User: The target is 2-aminomuconate deaminase from Burkholderiaceae: MDTSDALPAGGHYNKWRVVGDLMFFAGQVPRDDDRKILGETLEEQTVATIRNVQKVLQSAGCDLKDLVQIRAYLADPSDFSRFNSVYAEVMGEIRPPRTMISCQLNGVLVEIDGVAAKPSV

The starting nanobody is: QVQLVESGGGPVEAGGSLRLSCAASGRTSIIIFMAWFRQAPGKEREFLSVLDVNDGSTSIADSVKGRFTMSRDPAKITVYLQMNGLKPEDTAVYYCAALTKLPVPGLSLPESYGDWGQGTQVTVSS

A model of the two together, with the target as the first chain:
């Protein structure tokens, strides 16, 4: 597996920043390094987005199990049930506190940002 | 549920080539990784390769690097293992596996994968 999996930043911001033990990561979208959309369906884009969240977490020495909060943004509120279903299957036992809203997104169906707690050395 | 069906195995002479296929069906939209493993008689399952469904990138085990290549079709529901320069020690049952849940202990570990095909036999004669 490629150890440099995190996507480059798409603008004037850091992909993540650490304050104390907390790691804050910028919103992840279902796009590759060339900004091409990954997946056509809500389900495919949700999996791609969660995988990109995992990549950005891993670039800072964290993983999905270290999440202490996430926020999910959906382009279409009618997708909430489908998102919840695929999210639960992919995340398994990982259940961080989550806020979920709908809002206009930049050509994608889903975006996720959040905070992780860095593991002890 | 994800169903996986391998094909393309069979007898082959040493130095020959085979292309294995694995067709996925069912809830394929939740697949995160697809992998190939093999199991020779009396041995544990050996990791061969993994493909990240998200971006198509692959990783190949050192033991077969340069001889085996993993790829997928444009529709992303079939993965392939191209095996060149086959040797008698490559004789094994070859398995396709799918990973749909995180976290996992490691991508090269069989316990990380929740869905498996029934396997296809590859027999390399000298």
């Amino acid at each position: 597996m490629d150890t440099s999996d995190a996507l480059p930043a798409g603008g004037h911001y850091n992909k993540w920043r650490v304050v104390g033990d907390l790691m804050f990561f910028a919103g992840q979208v279902p796009r590759d390094d060339d900004r091409k959309i990954l997946g056509e369906t809500l389900e495919e884009q949700t999996v791609a987005t969660i995988r990109n969240v995992q990549k950005v977490l891993q670039s800072a020495g964290c993983d999905l199990k270290d999440l202490v909060q996430i926020r999910a943004y959906l382009a279409d509120p009618s997708d909430f049930s489908r998102f919840n279903s695929v999210y639960a299957e992919v995340m398994g036992e990982i259940r961080p506190p989550r806020t979920m809203i709908s809002c206009q997104l930049n050509g994608v169906l889903v975006e996720i940002d959040g905070v992780a707690a860095k593991p002890s050395v | 549920q994800v169903q996986l069906v391998e094909s393309g195995g069979g007898p082959v002479e040493a130095g020959g080539s085979l292309r294995l296929s694995c067709a996925a069906s069912g809830r394929t939209s939740i697949i995160i990784f697809m992998a190939w493993f093999r199991q020779a008689p009396g041995k544990e399952r050996e990791f061969l390769s993994v493909l990240d469904v998200n971006d198509g990138s692959t990783s190949i085990a050192d033991s077969v690097k340069g001889r085996f290549t993993m790829s997928r079709d444009p529709a992303k529901i079939t993965v392939y293992l191209q095996m060149n320069g086959l040797k008698p020690e490559d004789t094994a049952v070859y398995y396709c596996a799918a990973l749909t849940k995180l976290p996992v202990p490691g991508l090269s570990l069989p316990e990380s994968y929740g869905d498996w095909g029934q396997g296809t036999q590859v027999t390399v004669s000298s």

Where do they meet?

Model: Mainly on the target's helices. The binder's CDR1 reaches target E44, R51, V86 and E89, its CDR2 pairs acidic side chains with R51 and K55, and its CDR3 lies against Q54, L64, V90 and I94. Numbering is sequential along each chain, with no antibody scheme. The structures, like every gain, loss or lack of change in binding, are computed estimates rather than measurements.

User: What do the binder replacements F33Y in CDR1 and N54F in CDR2 do?

Model: Computed binding goes down. Originally, F33 rests on target R51, while N54 touches A48 and R51 and hydrogen-bonds to N52. The variant has no reliable pose, and the two effects cannot be separated. The starting design remains the parent sequence, the best so far, on which the next step builds.

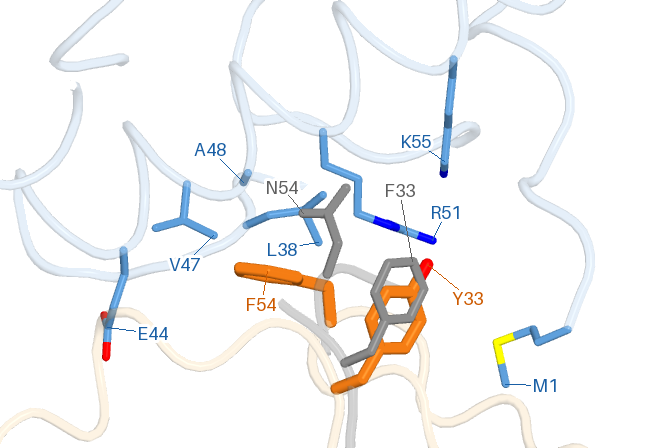
F33Y and N54F near target A48 and R51, with old side chains gray, new ones orange and target residues blue. These views use one predicted model apiece and draw its polar contacts as dashes; the text follows the consensus of the predictions, so the two can differ.

User: What about S59W in CDR2?

Model: This is expected to be a weaker binder, so S59 stays. The serine has no consistent contact with the target, and the tryptophan variant cannot be placed with confidence, so contacts do not explain the loss.

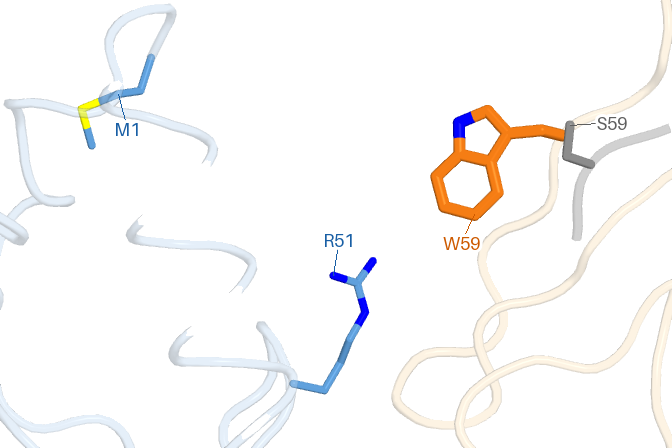
S59W with target M1 and R51.

User: And P103A in CDR3?

Model: Computed binding goes up, and A103 joins the parent sequence. Both residues touch target I94, but binder I32 now reaches V90 and binder L102 adds I50 and R51, while binder I30 leaves V86. Removing proline's rigid ring may let the loop settle more closely.

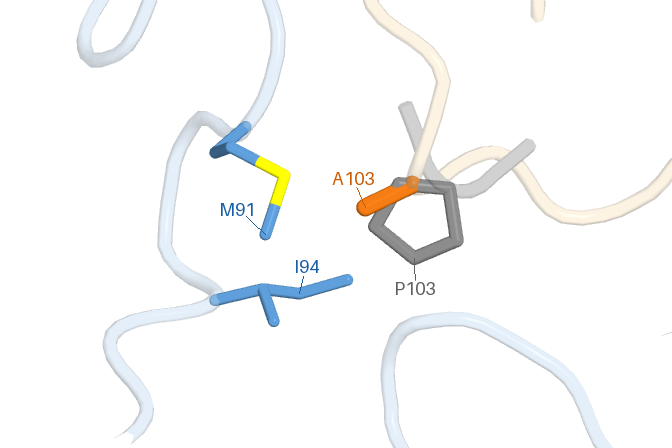
P103A beside target M91 and I94.

User: What happens with K101S in CDR3?

Model: The result is expected to be a much stronger binder, and S101 is kept. Lysine only grazes target E89 and V90, whereas serine hydrogen-bonds to the backbone of both. Binder T100 gains a hydrogen bond to E89 and binder I30 regains V86, though L102 loses target R51. A short hydroxyl side chain probably suits this close approach to the target's main chain.

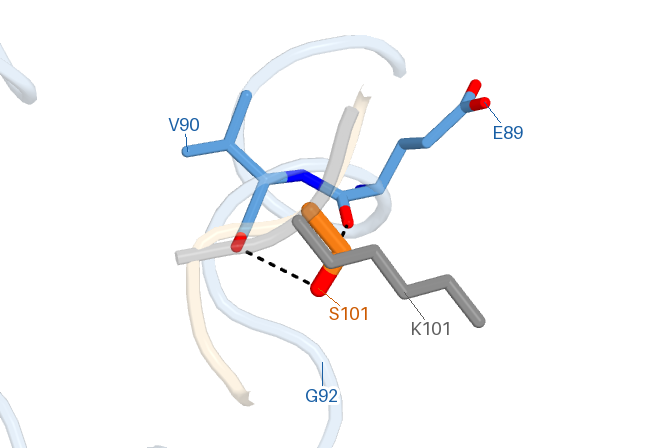
K101S with target E89, V90 and G92.

User: How does D55R in CDR2 fare?

Model: Computed binding goes down, leaving the parent sequence unchanged. D55 forms a salt bridge with target K55. Arginine touches L38 and hydrogen-bonds to N52, but brings positive charge near R51 and K55, which may outweigh those gains. Among other shifts, binder R27 loses its salt bridge to target E89.

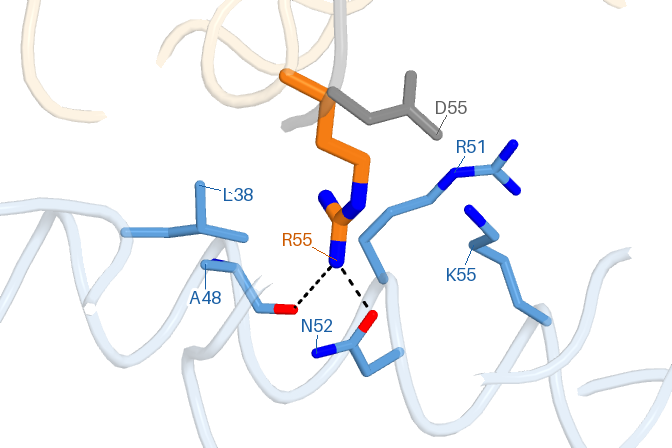
D55R among target L38, R51, N52 and K55.

User: And S29K in CDR1 with D52E in CDR2?

Model: Together they are expected to make a stronger binder, and both carry forward. S29 touches target E44, whereas K29 lies along E89 and forms a salt bridge with it. In the parent sequence D52 pairs only with target R51; the longer E52 rests against R51 and pairs with K55 too. Binder L102 also regains R51. Better charge pairing is a plausible cause, though neither replacement is tested alone.

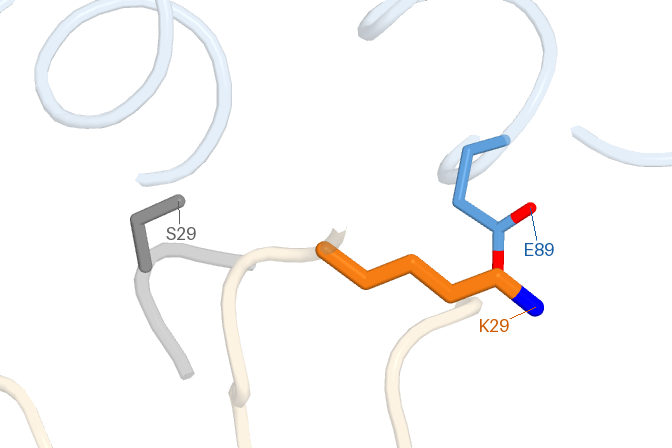
S29K beside target E89, with the old binder laid onto the new pose.

User: What do K29H and I32W in CDR1 give?

Model: Computed binding goes down sharply, and neither is kept. K29 pairs with target E89, and I32 sits against V47 and V90. Mostly neutral histidine could forfeit the salt bridge and tryptophan could crowd the site, but without a dependable pose these are conjectures.

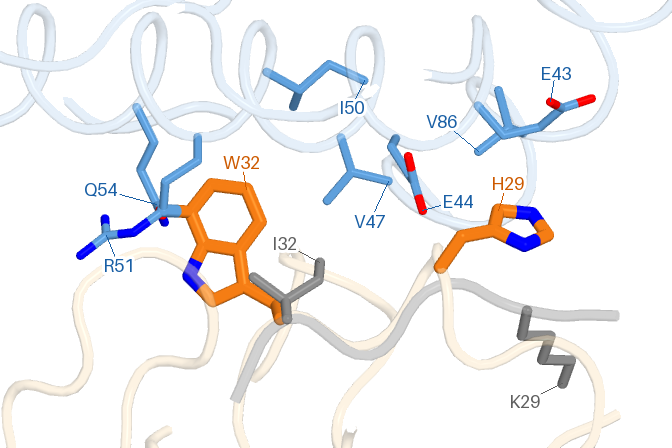
K29H and I32W with target E43, E44, V47 and V86.

User: What about T100I and L102M in CDR3?

Model: A much weaker binder is expected, so the parent sequence stands. T100 hydrogen-bonds to target E89, while isoleucine, lacking a hydroxyl, only brushes E89 and V90. M102 retains leucine's contacts with target I50, R51, Q54, L64 and V90, including the backbone bond to V90. The missing hydroxyl is the visible loss, although methionine's flexibility could also cost something.

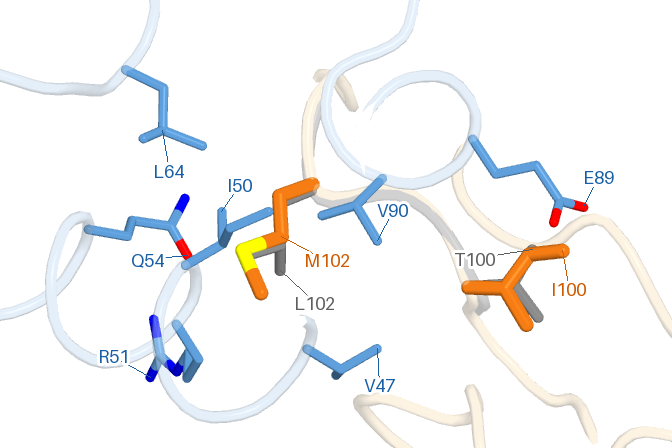
T100I and L102M against target I50, Q54, L64, E89 and V90.

User: And I32P in CDR1 with A103L in CDR3?

Model: Computed binding goes down a long way, and both are discarded. I32 covers target V47 and V90, and A103 touches I94, but the variant yields no trustworthy pose. Proline might distort CDR1, or leucine might need too much room.

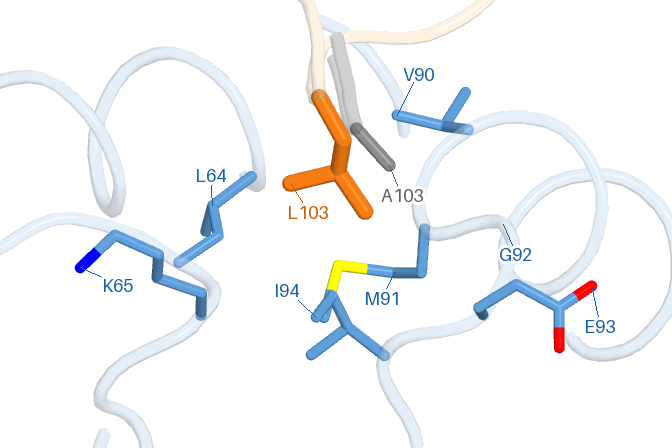
A103L near target M91, G92, E93 and I94.

User: How about N54E in CDR2 with A103F in CDR3?

Model: This variant is expected to be a weaker binder and is set aside. N54 by now only skims target L38 and A48. Glutamate hydrogen-bonds to the backbone of G39 but sits near the similarly charged E44. F103 keeps target I94 and adds E93. Repulsion or bulk may offset the added contacts.

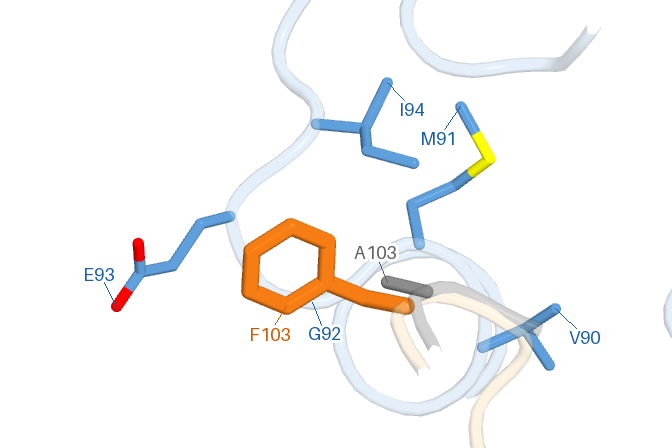
A103F beside target E93 and I94.

User: What does F33V in CDR1 do?

Model: Computed binding goes down, so F33 stays. Its ring lies against target R51, whereas valine makes no lasting contact, and binder E52 also stops packing against R51. The aromatic face probably helps hold that arginine in place.

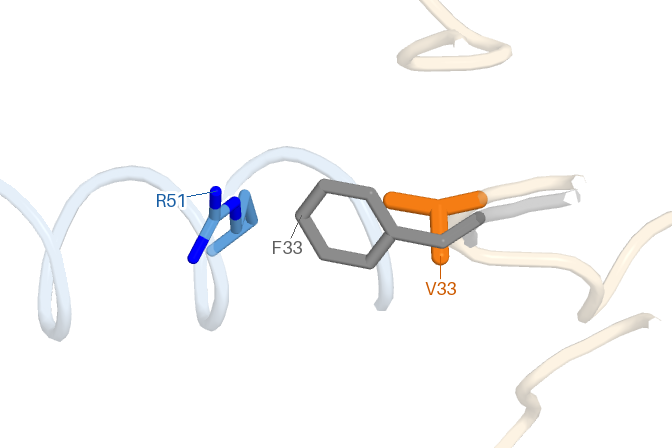
F33V next to target R51.

User: And S101H in CDR3?

Model: It is expected to give a weaker binder, and serine is retained. Histidine touches target V90 but lacks serine's hydrogen bonds to the E89 and V90 backbone. Its ring may be too large for the same geometry.

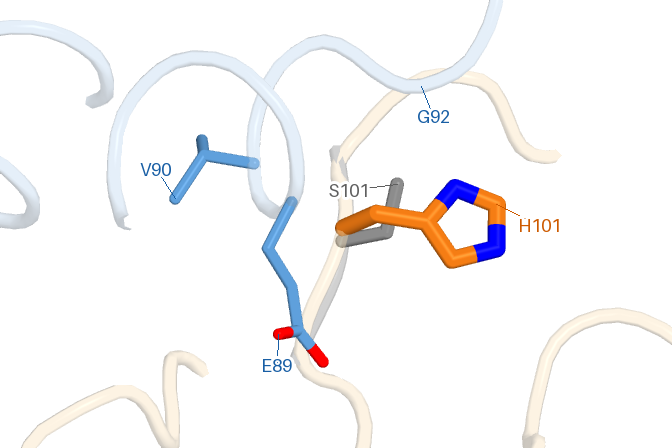
S101H with target E89, V90 and G92.

User: What comes of E52W in CDR2?

Model: Computed binding goes down steeply, so E52 remains. Tryptophan lies against target L38, R51 and K55 but cannot make glutamate's salt bridges to the latter two. Binder D55 loses its bridge to K55 as well. Charge pairing appears to matter more here than surface coverage.

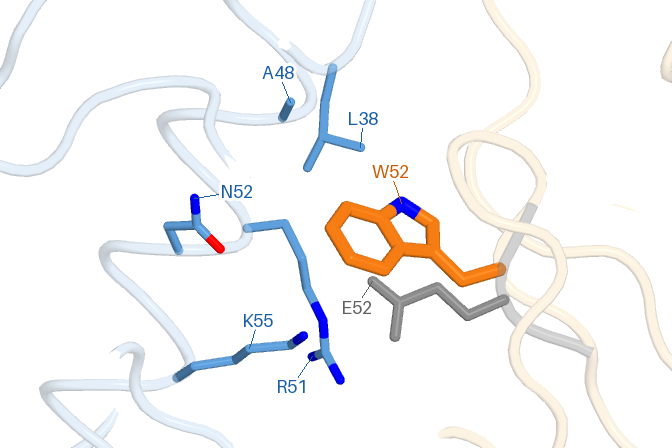
E52W among target L38, R51 and K55.

User: What about S101A and L102I in CDR3?

Model: The pair is expected to make a far weaker binder and is dropped. Alanine loses serine's bonds to the target backbone and scarcely reaches V90. I102 meets the same target residues as leucine but loses the backbone-to-backbone hydrogen bond with V90. These lost bonds probably matter, though each replacement's share is unknown.

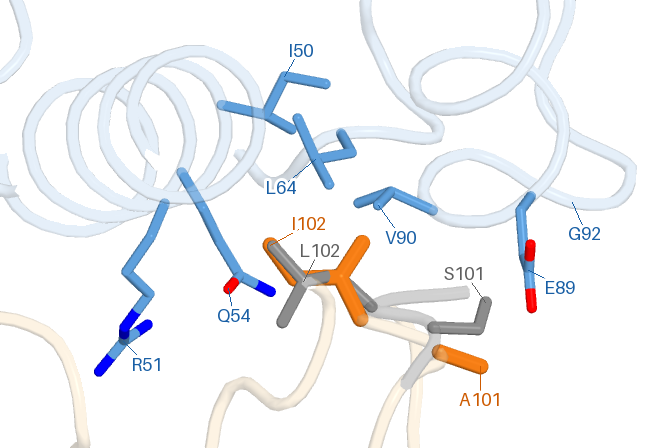
S101A and L102I with target I50, L64, E89 and V90.

User: And I32F in CDR1?

Model: Computed binding goes down, and I32 stays. Phenylalanine still touches target V47 and V90, but the pose shifts. Binder I30, D55 and L102 gain contacts, while T100 and S101 lose their hydrogen bonds to the target's E89–V90 stretch. The larger ring seems to disturb how CDR3 sits.

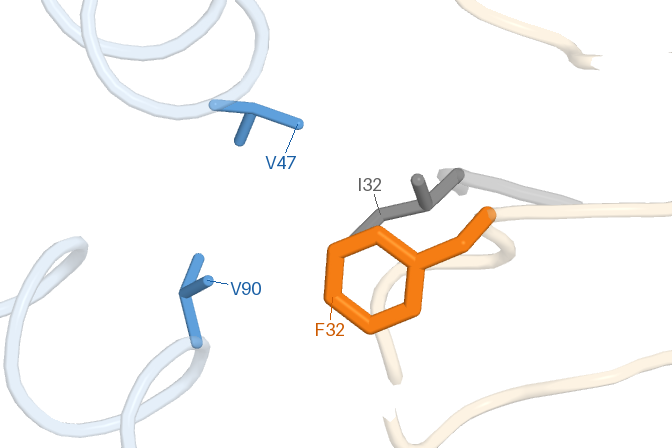
I32F against target V47 and V90.

User: How do I32T and F33D in CDR1 fare?

Model: A much weaker binder is expected, and neither carries forward. T32 keeps target V47 but loses V90, and binder I30 loses V47. D33 trades the ring's packing on target R51 for a salt bridge, which apparently cannot make up for the reduced hydrophobic contact.

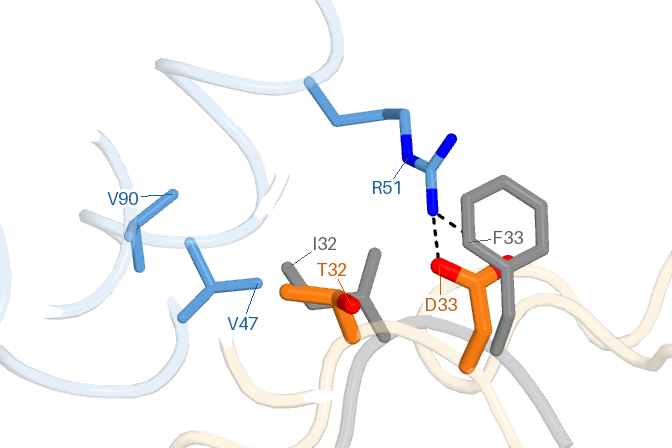
I32T and F33D with target V47, R51 and V90.

User: What about N54L and D55R in CDR2?

Model: Computed binding goes up, and both enter the parent sequence. Where N54 only skims the target, leucine nestles against E44, V47 and A48. R55 gives up aspartate's salt bridge and hydrogen-bonds to target N52, with the like-charged K55 nearby; binder E52 also loses its bridge to K55. Since D55R alone lowers computed binding, leucine's packing may drive the gain, but the parent sequence differs between those steps and N54L is never tested alone.

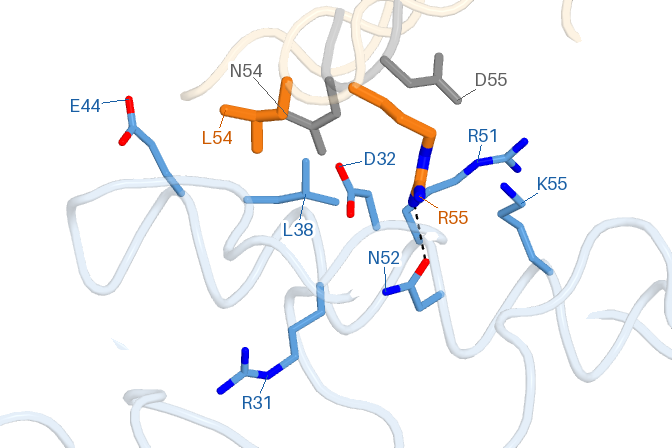
N54L and D55R near target L38, E44, N52 and K55.

User: Which design is best overall?

Model: The one carrying S29K, D52E, N54L, D55R, K101S and P103A: QVQLVESGGGPVEAGGSLRLSCAASGRTKIIIFMAWFRQAPGKEREFLSVLEVLRGSTSIADSVKGRFTMSRDPAKITVYLQMNGLKPEDTAVYYCAALTSLAVPGLSLPESYGDWGQGTQVTVSS

Its interface is confidently modelled, and it is expected to be a much stronger binder than the starting design.

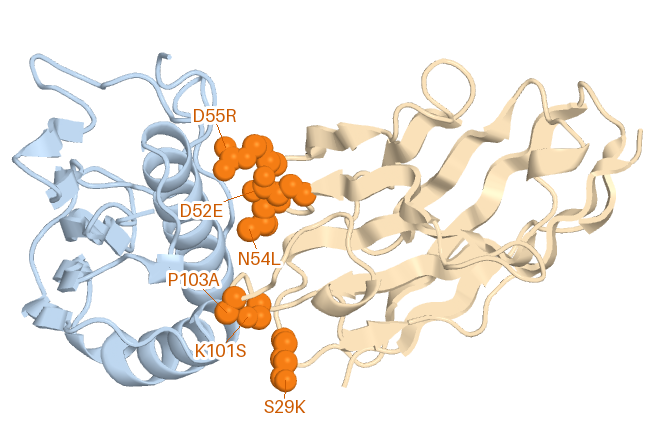
The whole final complex, with the target pale blue, the binder pale orange and side chains that differ from the start as orange spheres.

User: What does this target want from a binder?

Model: The predictions favor a CDR3 fastened to target E89 and V90 by hydrogen bonds, with small hydroxyl side chains at binder 100 and 101. Leucine at 102 adds a backbone bond while packing among target I50, Q54, L64 and V90, and a compact alanine at 103 suits target I94.

In CDR1, they favor isoleucines at 30 and 32 over target V47, and phenylalanine at 33 against target R51. Paired replacements support lysine at 29 facing target E89, glutamate at 52 facing target R51, and leucine at 54 over target V47 and A48. Arginine at 55 is favored only alongside that leucine.

They argue against large rings at binder 32, 52, 59 and 101, against removing the ring at 33, and against trading CDR3's hydrogen bonds for extra contact elsewhere.